The target is a toxin from Cytophagales, or possibly one domain of it.

Target sequence: MTKYEMTKRAARDIEDIWDYTVSEWSLNQAEKYTDGLFWCFDSIADGGIEGKPVDHVRPGYKKASYGKHLIFFRVAVSGVIEIIRVLHSSMDIKSRLRDEH

Starting binder, a nanobody numbered sequentially along its chain: EVQLVESGGGVVQPGGSLRLSCAASGFTFSDGYSYWYRQAAGIERELIAYISLSGSRSYVDSVKGRFTISRDNSENTMYLQMNSLRAEDTGLYYCARWRLFSSYSDDPDSGYKHWGQGTLVTVSS

Backbone model:
Amino acid sequence: MTKYEMTKRAARDIEDIWDYTVSEWSLNQAEKYTDGLFWCFDSIADGGIEGKPVDHVRPGYKKASYGKHLIFFRVAVSGVIEIIRVLHSSMDIKSRLRDEH
Amino acid sequence: EVQLVESGGGVVQPGGSLRLSCAASGFTFSDGYSYWYRQAAGIERELIAYISLSGSRSYVDSVKGRFTISRDNSENTMYLQMNSLRAEDTGLYYCARWRLFSSYSDDPDSGYKHWGQGTLVTVSS
Repeated sequence: MTKYEMTKRAARDIEDIWDYTVSEWSLNQAEKYTDGLFWCFDSIADGGIEGKPVDHVRPGYKKASYGKHLIFFRVAVSGVIEIIRVLHSSMDIKSRLRDEH
Repeated sequence: EVQLVESGGGVVQPGGSLRLSCAASGFTFSDGYSYWYRQAAGIERELIAYISLSGSRSYVDSVKGRFTISRDNSENTMYLQMNSLRAEDTGLYYCARWRLFSSYSDDPDSGYKHWGQGTLVTVSS
């Protein structure tokens, strides 16, 4: 039984965060920060983090915070949590969550 | 389902070389970052090398210049070439990748990574 899934774009977001953190800090800091991100994903899936609706950006999406990043997710038709994007809080969220059907 | 199978471990003398392999099924290495970890007896697993989606490589200081991570996308296999081996390199070597999903049936001690079973490297005279 799957607790959550993530889009390929979300996986790329996390890899970019890893690369940035390695380059600016260290491998150890990148691992610690990434551990925290994945713990947040588990908590979202288990109901420990409810998230806040962001329907004004994209209907059905919710957001949660970890460190300097926002985790955007939704409940898929299957009922499984889907991690859509992980974006730095300073980014233009609307343009990064491009509205597509 | 994701599976990772390490191979290539063995017993070598100090200064020797080994090439570890990690065969993957249920995903492709070209879709994300992949890692090598090692675990000495009584110590937690430590990250030693990774290779990014673009093929960029990074290593911890203790193995820089001696170990080389690589990937063969046509064989869906990751490698770790280990040269100038030292006694402190002895341990179980695991390949890993981030999970694109998690499951209630997953090993609760795995965290967010998929792990192989490990391959033992022993460096002794």

Every structure and effect on binding described here comes from a prediction model, and none has been measured in a lab.

Problem: Is S103R+Y104G likely to make the binder stickier toward the target?

Solution: No, likely less sticky, so the starting design remains the running best. In the binder's CDR3 loop, Ser103 and Tyr104 originally hydrogen-bond to the backbone of target Met1, and Tyr104 rests against target Met1 and Lys3. The mutant cannot be placed reliably, leaving its contacts unknown.

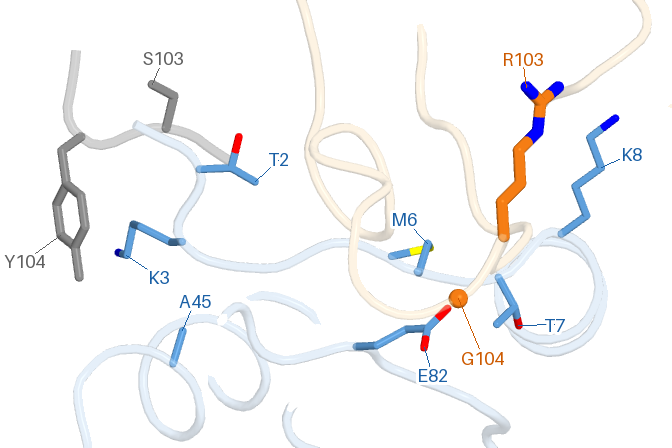
S103R+Y104G is overlaid on the earlier pose near target Thr2, Lys3 and Glu82, with old side chains gray, new ones orange and target residues blue. Throughout, dashed lines are the polar contacts of just the one model drawn; the discussion ignores those that don't recur across predictions.

Problem: Does F101A weaken or strengthen the binder's association with the target?

Solution: It is predicted to do neither, and is not kept. Binder Phe101 lies against target Thr2 and Glu5, while alanine only grazes target Tyr4, Glu5 and Met6. The aromatic ring appears dispensable.

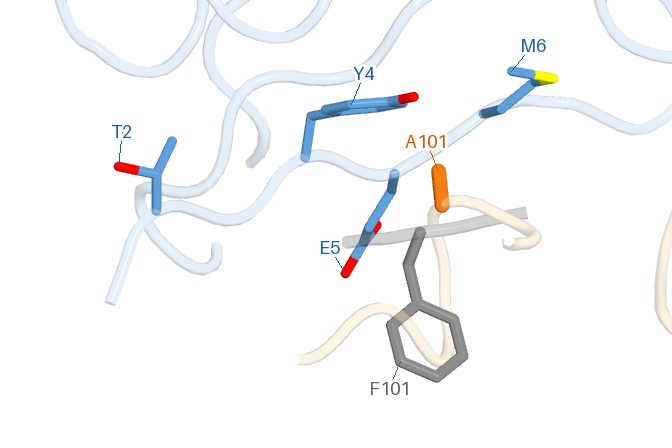
F101A is shown with target Thr2, Tyr4, Glu5 and Met6.

Problem: What is the expected binding outcome of Y33R+Y50F+S103R+S105R?

Solution: Probably diminished binding. Binder Tyr33 in CDR1 and Tyr50 in CDR2 both lean on target Trp18, while the two serines sit by target Met1. Losing the Tyr33 ring may hurt, but no dependable pose emerges to support that.

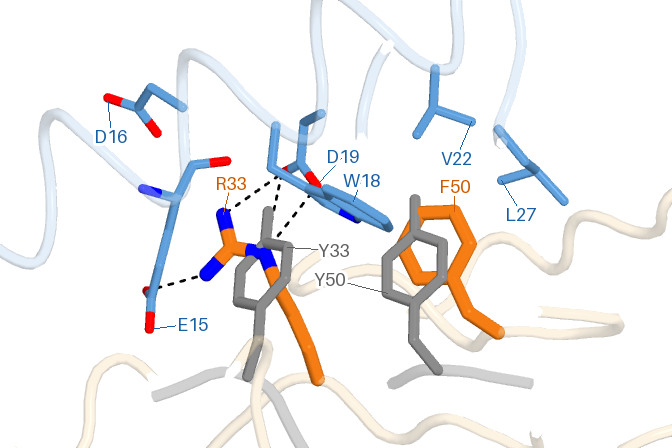
Y33R+Y50F is shown with target Glu15, Trp18 and Leu27.

Problem: Is binding lower or higher after R99M+K113H?

Solution: Lower, by prediction. Binder Arg99 only brushes the target, but Lys113, also in CDR3, forms salt bridges with target Glu31 and Asp35. The new pose is uncertain, though a mostly neutral histidine would plausibly pair less well with those acids.

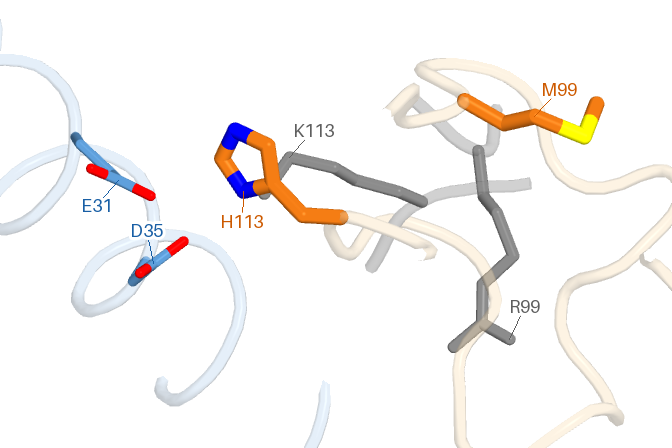
R99M+K113H is shown with target Glu31 and Asp35.

Problem: How does G32H+W98Q affect affinity for the target?

Solution: Predicted affinity increases greatly, making this the running best. Binder position 32 has no lasting contact before or after. In CDR3, Trp98 touches target Ile14, Trp18, Thr34 and Phe38, whereas Gln98 keeps only Phe38. Meanwhile binder Tyr33 moves its hydrogen bond from the backbone of target Glu15 to that of Ala11, and settles against target Ala11 and Ile14. Removing bulk may let it sit better, although neither edit is tested alone.

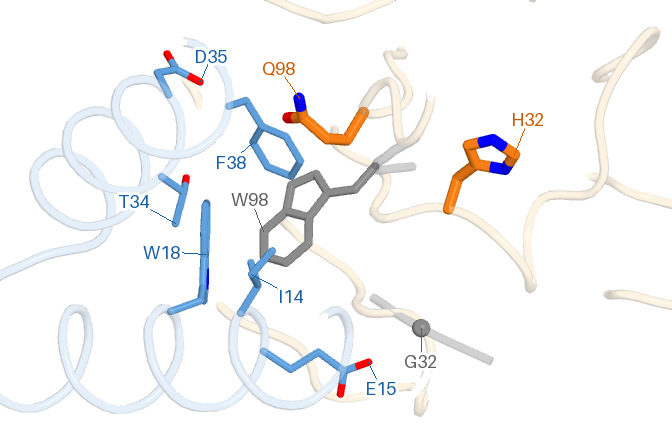
G32H+W98Q is shown with target Ile14, Trp18, Thr34 and Phe38.

Problem: Does S56I+S58N+S102L+Y104L weaken the interaction?

Solution: Yes, the modelled interaction weakens sharply. In the running best, Ser56 and Ser102 hydrogen-bond to target Asp19 and Asp42, while Ser58 touches target Val22 and Tyr104 touches target Met1. Greasy side chains cannot supply those hydrogen bonds, but without a reliable pose the cause stays open.

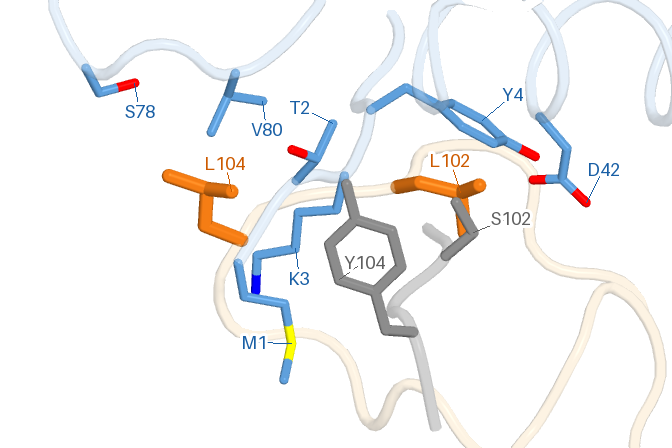
S102L+Y104L is overlaid on the earlier pose near target Met1, Tyr4 and Asp42.

Problem: Is Y50V+L53Y+S58V+Y112H likely to make the binder stickier?

Solution: No, likely much less sticky. Binder Tyr112 covers target Phe38, Trp39 and Asp42, but histidine offers only a hydrogen bond to Asp42. The pose shifts, both valines reach target Leu27, and binder position 53 trades target Ala11 for Glu15. These contacts apparently cannot offset the lost aromatic packing and binder Tyr33's departure from target Ala11 and Ile14.

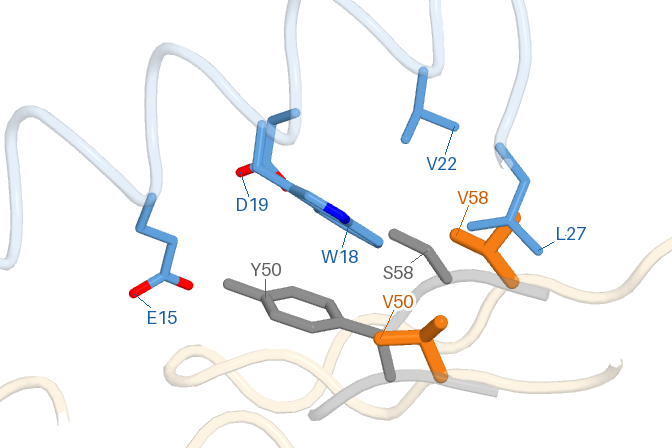
Y50V+S58V is shown with target Trp18, Val22 and Leu27.

Problem: Does F101K weaken or strengthen the association?

Solution: It strengthens the predicted association and joins G32H+W98Q in the running best. Both side chains rest against target Glu5, so the contacts alone do not explain the gain. A positive charge probably suits this acidic neighbor, although no salt bridge appears.

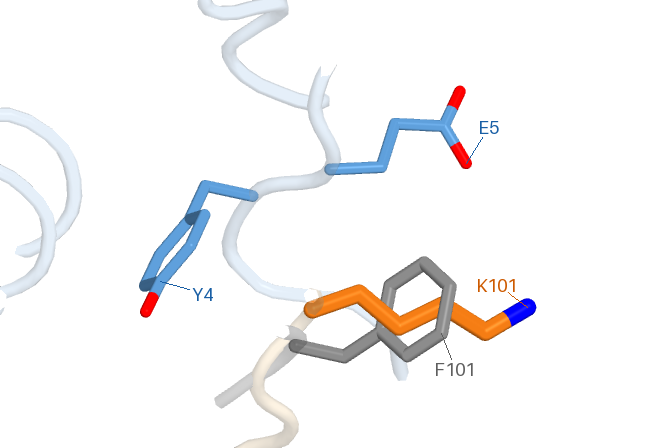
F101K is shown with target Tyr4 and Glu5.

Problem: What is the expected binding outcome of Y35L+S58T+Y59R+S103G?

Solution: Probably greatly diminished binding. Binder Tyr35 presses against target Trp18 and Ser58 against target Val22, while the other two positions hardly engage. Losing the ring beside Trp18 is one suspect, but the mutant has no trustworthy pose.

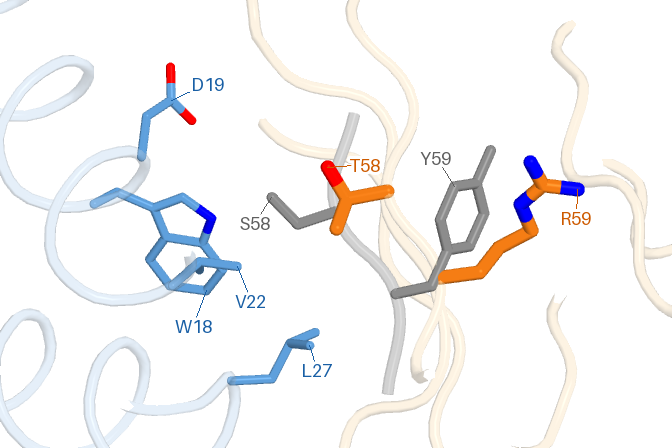
S58T+Y59R is shown with target Trp18, Val22 and Leu27.

Problem: Is binding lower or higher after L100H+S102D?

Solution: Predicted binding is lower. Binder His100 keeps leucine's contacts with target Met6 and Phe38 and adds Tyr4. Binder Asp102, however, loses serine's backbone bonds to target Lys3 and Tyr4 and its hydrogen bond to target Asp42. Repulsion between the two aspartates may contribute.

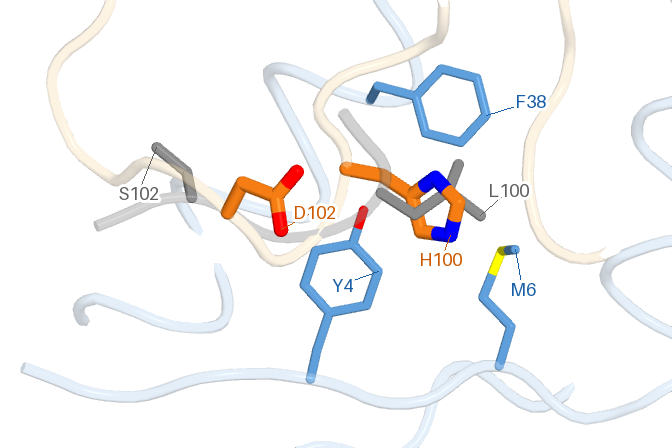
L100H+S102D is shown in the new pose with target Tyr4, Met6 and Phe38.

Problem: How does S54R+S102I affect affinity?

Solution: Computed affinity decreases. In CDR2, Arg54 exchanges serine's hydrogen bond to target Glu15 for salt bridges with target Asp16 and Asp19, while binder Ser56 loses its bond to Asp19. Binder Ile102 preserves the backbone pairing but gives up target Asp42. The new salt bridges seem not to repay these losses.

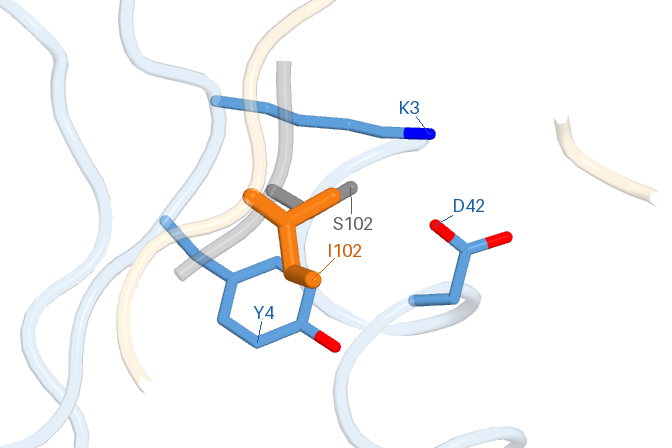
S102I is shown with target Lys3, Tyr4 and Asp42.

Problem: Does S52P+Y59E+Q98T+G111R weaken the interaction?

Solution: Yes, severely, according to the model. Binder Pro52 loses serine's hydrogen bond to target Glu15, Thr98 lets go of target Phe38, and Glu59 finds no lasting partner. The binder docks differently, with its Arg111 at target Met1 and Lys3, perhaps because the old anchors are gone.

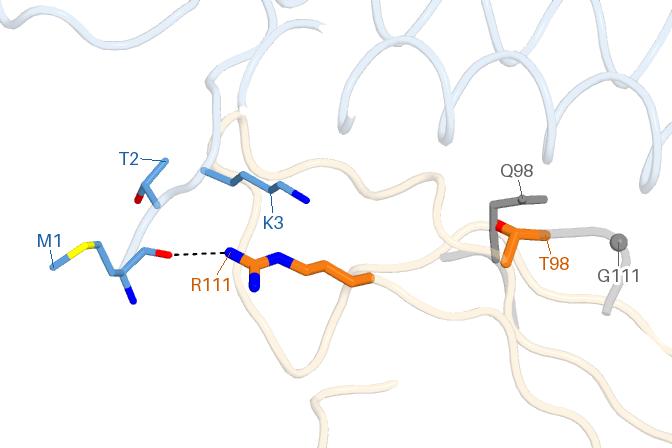
Q98T+G111R is shown in the new pose with target Met1, Thr2 and Lys3.

Problem: Is Y50L+S52H+Y59M+K101I likely to make the binder stickier?

Solution: No, likely far less sticky. The edits remove the binder's ring against target Trp18, its hydroxyl at target Glu15 and its lysine beside target Glu5, along with the peripheral Tyr59. Any of these could matter, and the model finds no convincing placement.

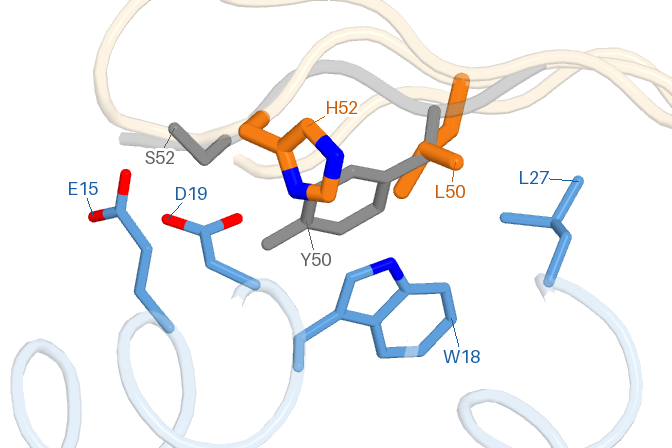
Y50L+S52H is shown with target Glu15, Trp18 and Leu27.

Problem: Does L53W+L100R+S103Y+Y112M weaken or strengthen the association?

Solution: It is predicted to weaken it greatly. Binder Trp53 still touches target Ala11, and Tyr103 gains a backbone bond to target Tyr4. But binder Arg100 and Met112 both disengage, where their predecessors together cover target Met6, Phe38 and Trp39. Losing that hydrophobic packing probably outweighs the gain.

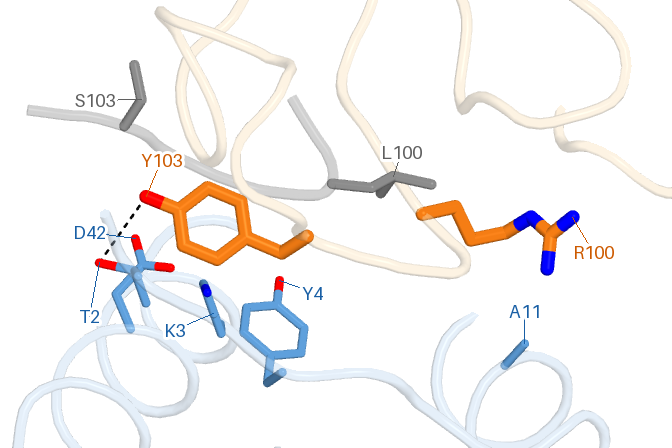
L100R+S103Y is shown in the new pose with target Lys3, Tyr4 and Asp42.

Problem: What is the expected binding outcome of S102E+K113H?

Solution: Probably much diminished binding, with no reliable pose. Binder Ser102 hydrogen-bonds to target Asp42, and Lys113 pairs with target Asp35. Adding an acid and removing a positive charge both look ill suited to those partners.

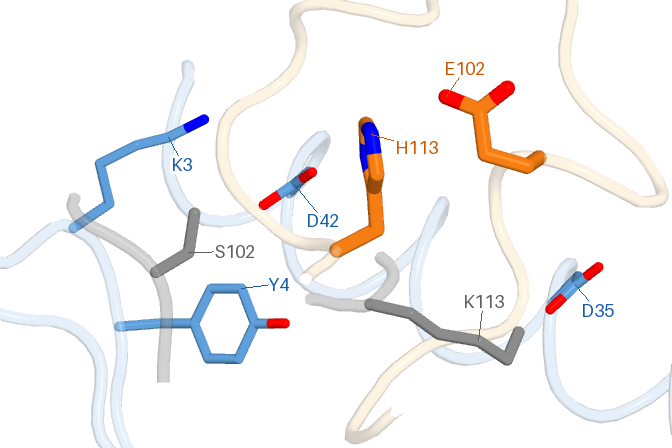
S102E+K113H is overlaid on the earlier pose near target Asp35 and Asp42.

Problem: Is binding lower or higher after Y33V+K101W?

Solution: Much lower, in the prediction. Binder Tyr33 bonds to the backbone of target Ala11 and nestles against Ala11, Ile14 and Glu15, whereas valine merely skims Glu15. The pose shifts, and binder Trp101 meets target Lys8 and Ala11 instead of Glu5. Valine's short reach is a plausible cause, though the helpful lysine is lost too.

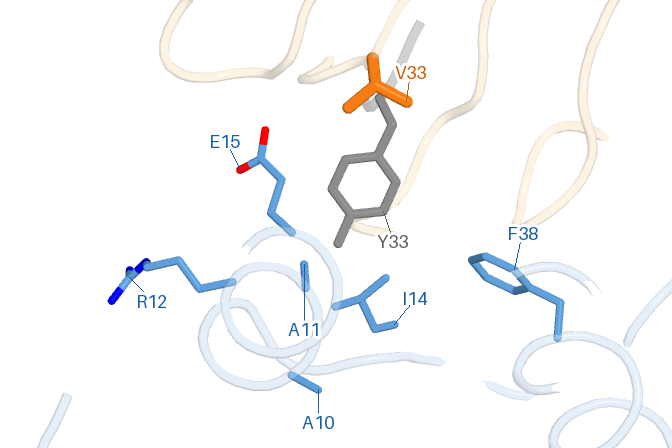
Y33V is shown with target Ala11, Ile14 and Glu15.

Problem: How does L53R+L100S+K101Y+K113N affect affinity?

Solution: Predicted affinity decreases steeply. Binder Ser100 loses most of leucine's contact with target Met6 and Phe38, and Asn113 loses the salt bridge to target Asp35. In the shifted pose, binder Arg53 and Tyr101 both engage target Glu15, but Arg53 also approaches target Arg12, which may repel it.

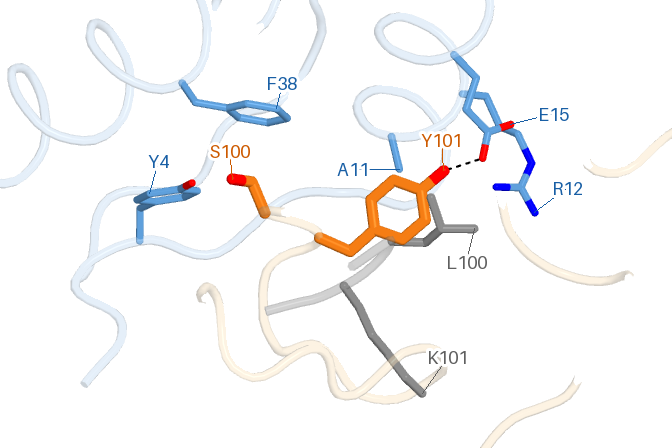
L100S+K101Y is shown in the new pose with target Ala11, Glu15 and Phe38.

Problem: Does S56R+S102I+S103R+Y104G weaken the interaction?

Solution: No, the modelled interaction tightens, and this becomes the running best. Binder Arg56 replaces a hydrogen bond to target Asp19 with salt bridges to Glu15, Asp16 and Asp19. The pose shifts and CDR3 leaves the target's first few residues: Ile102 meets target Lys8, Gly104 is almost free, and Lys101 and Arg103 pair with the backbone of target Met6. Binder Arg103 also forms a salt bridge with target Glu82, despite target Arg74 nearby. All three CDR3 edits appear in earlier losing mutants, so their value probably depends on their company.

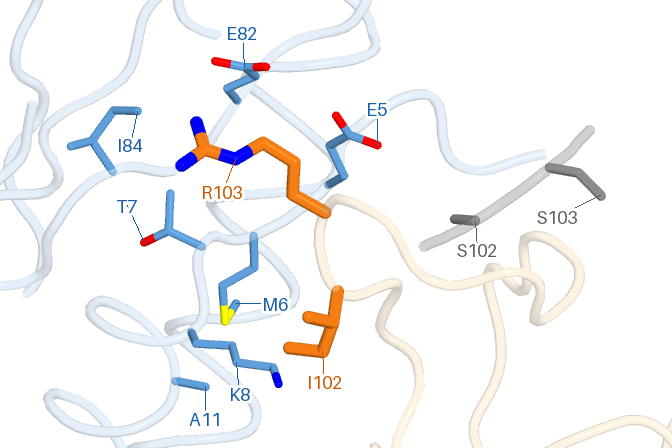
S102I+S103R is shown in the new pose with target Glu5, Met6, Lys8 and Glu82.

The best design overall carries G32H+S56R+W98Q+F101K+S102I+S103R+Y104G. It is predicted to bind far better than the start, with a confidently modelled interface.

Final sequence: EVQLVESGGGVVQPGGSLRLSCAASGFTFSDHYSYWYRQAAGIERELIAYISLSGRRSYVDSVKGRFTISRDNSENTMYLQMNSLRAEDTGLYYCARQRLKIRGSDDPDSGYKHWGQGTLVTVSS

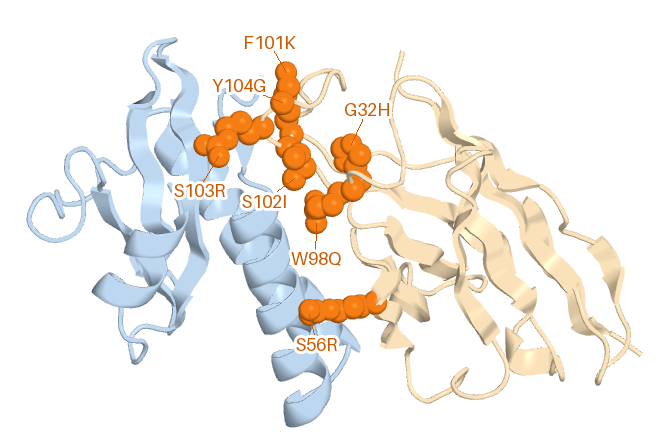
The final complex shows the target in pale blue and the binder in pale orange, with side chains that differ from the start as orange spheres.

For this target, the predictions favor a hydrophobic core bordered by well-placed positive charges. The core uses binder Tyr33 against target Ala11, Ile14 and Phe38, binder Tyr35, Leu47 and Tyr50 around target Trp18, and binder Leu100 on target Phe38. Polar residues complete it: binder Ser52 and Ser54 hydrogen-bond to target Glu15, and Tyr37 to target Glu31. At binder position 98, glutamine reaches target Asp35 and is preferred to bulky tryptophan, at least alongside His32.

Around that core, the favored binder sets Arg56 against target Glu15, Asp16 and Asp19, Arg99 against target Asp42, Lys101 beside target Glu5, Arg103 against target Glu82, and Lys113 against target Glu31 and Asp35. Only the benefit of Lys101 is shown by a single edit.

The predictions discourage acids at binder position 102 and replacements of binder Tyr33, Tyr50, Ser52, Leu100 or Lys113, though all that evidence comes from combined edits. They also discourage adding arginine indiscriminately: positive charge seems to pay where it reaches a target acid and leaves the core intact.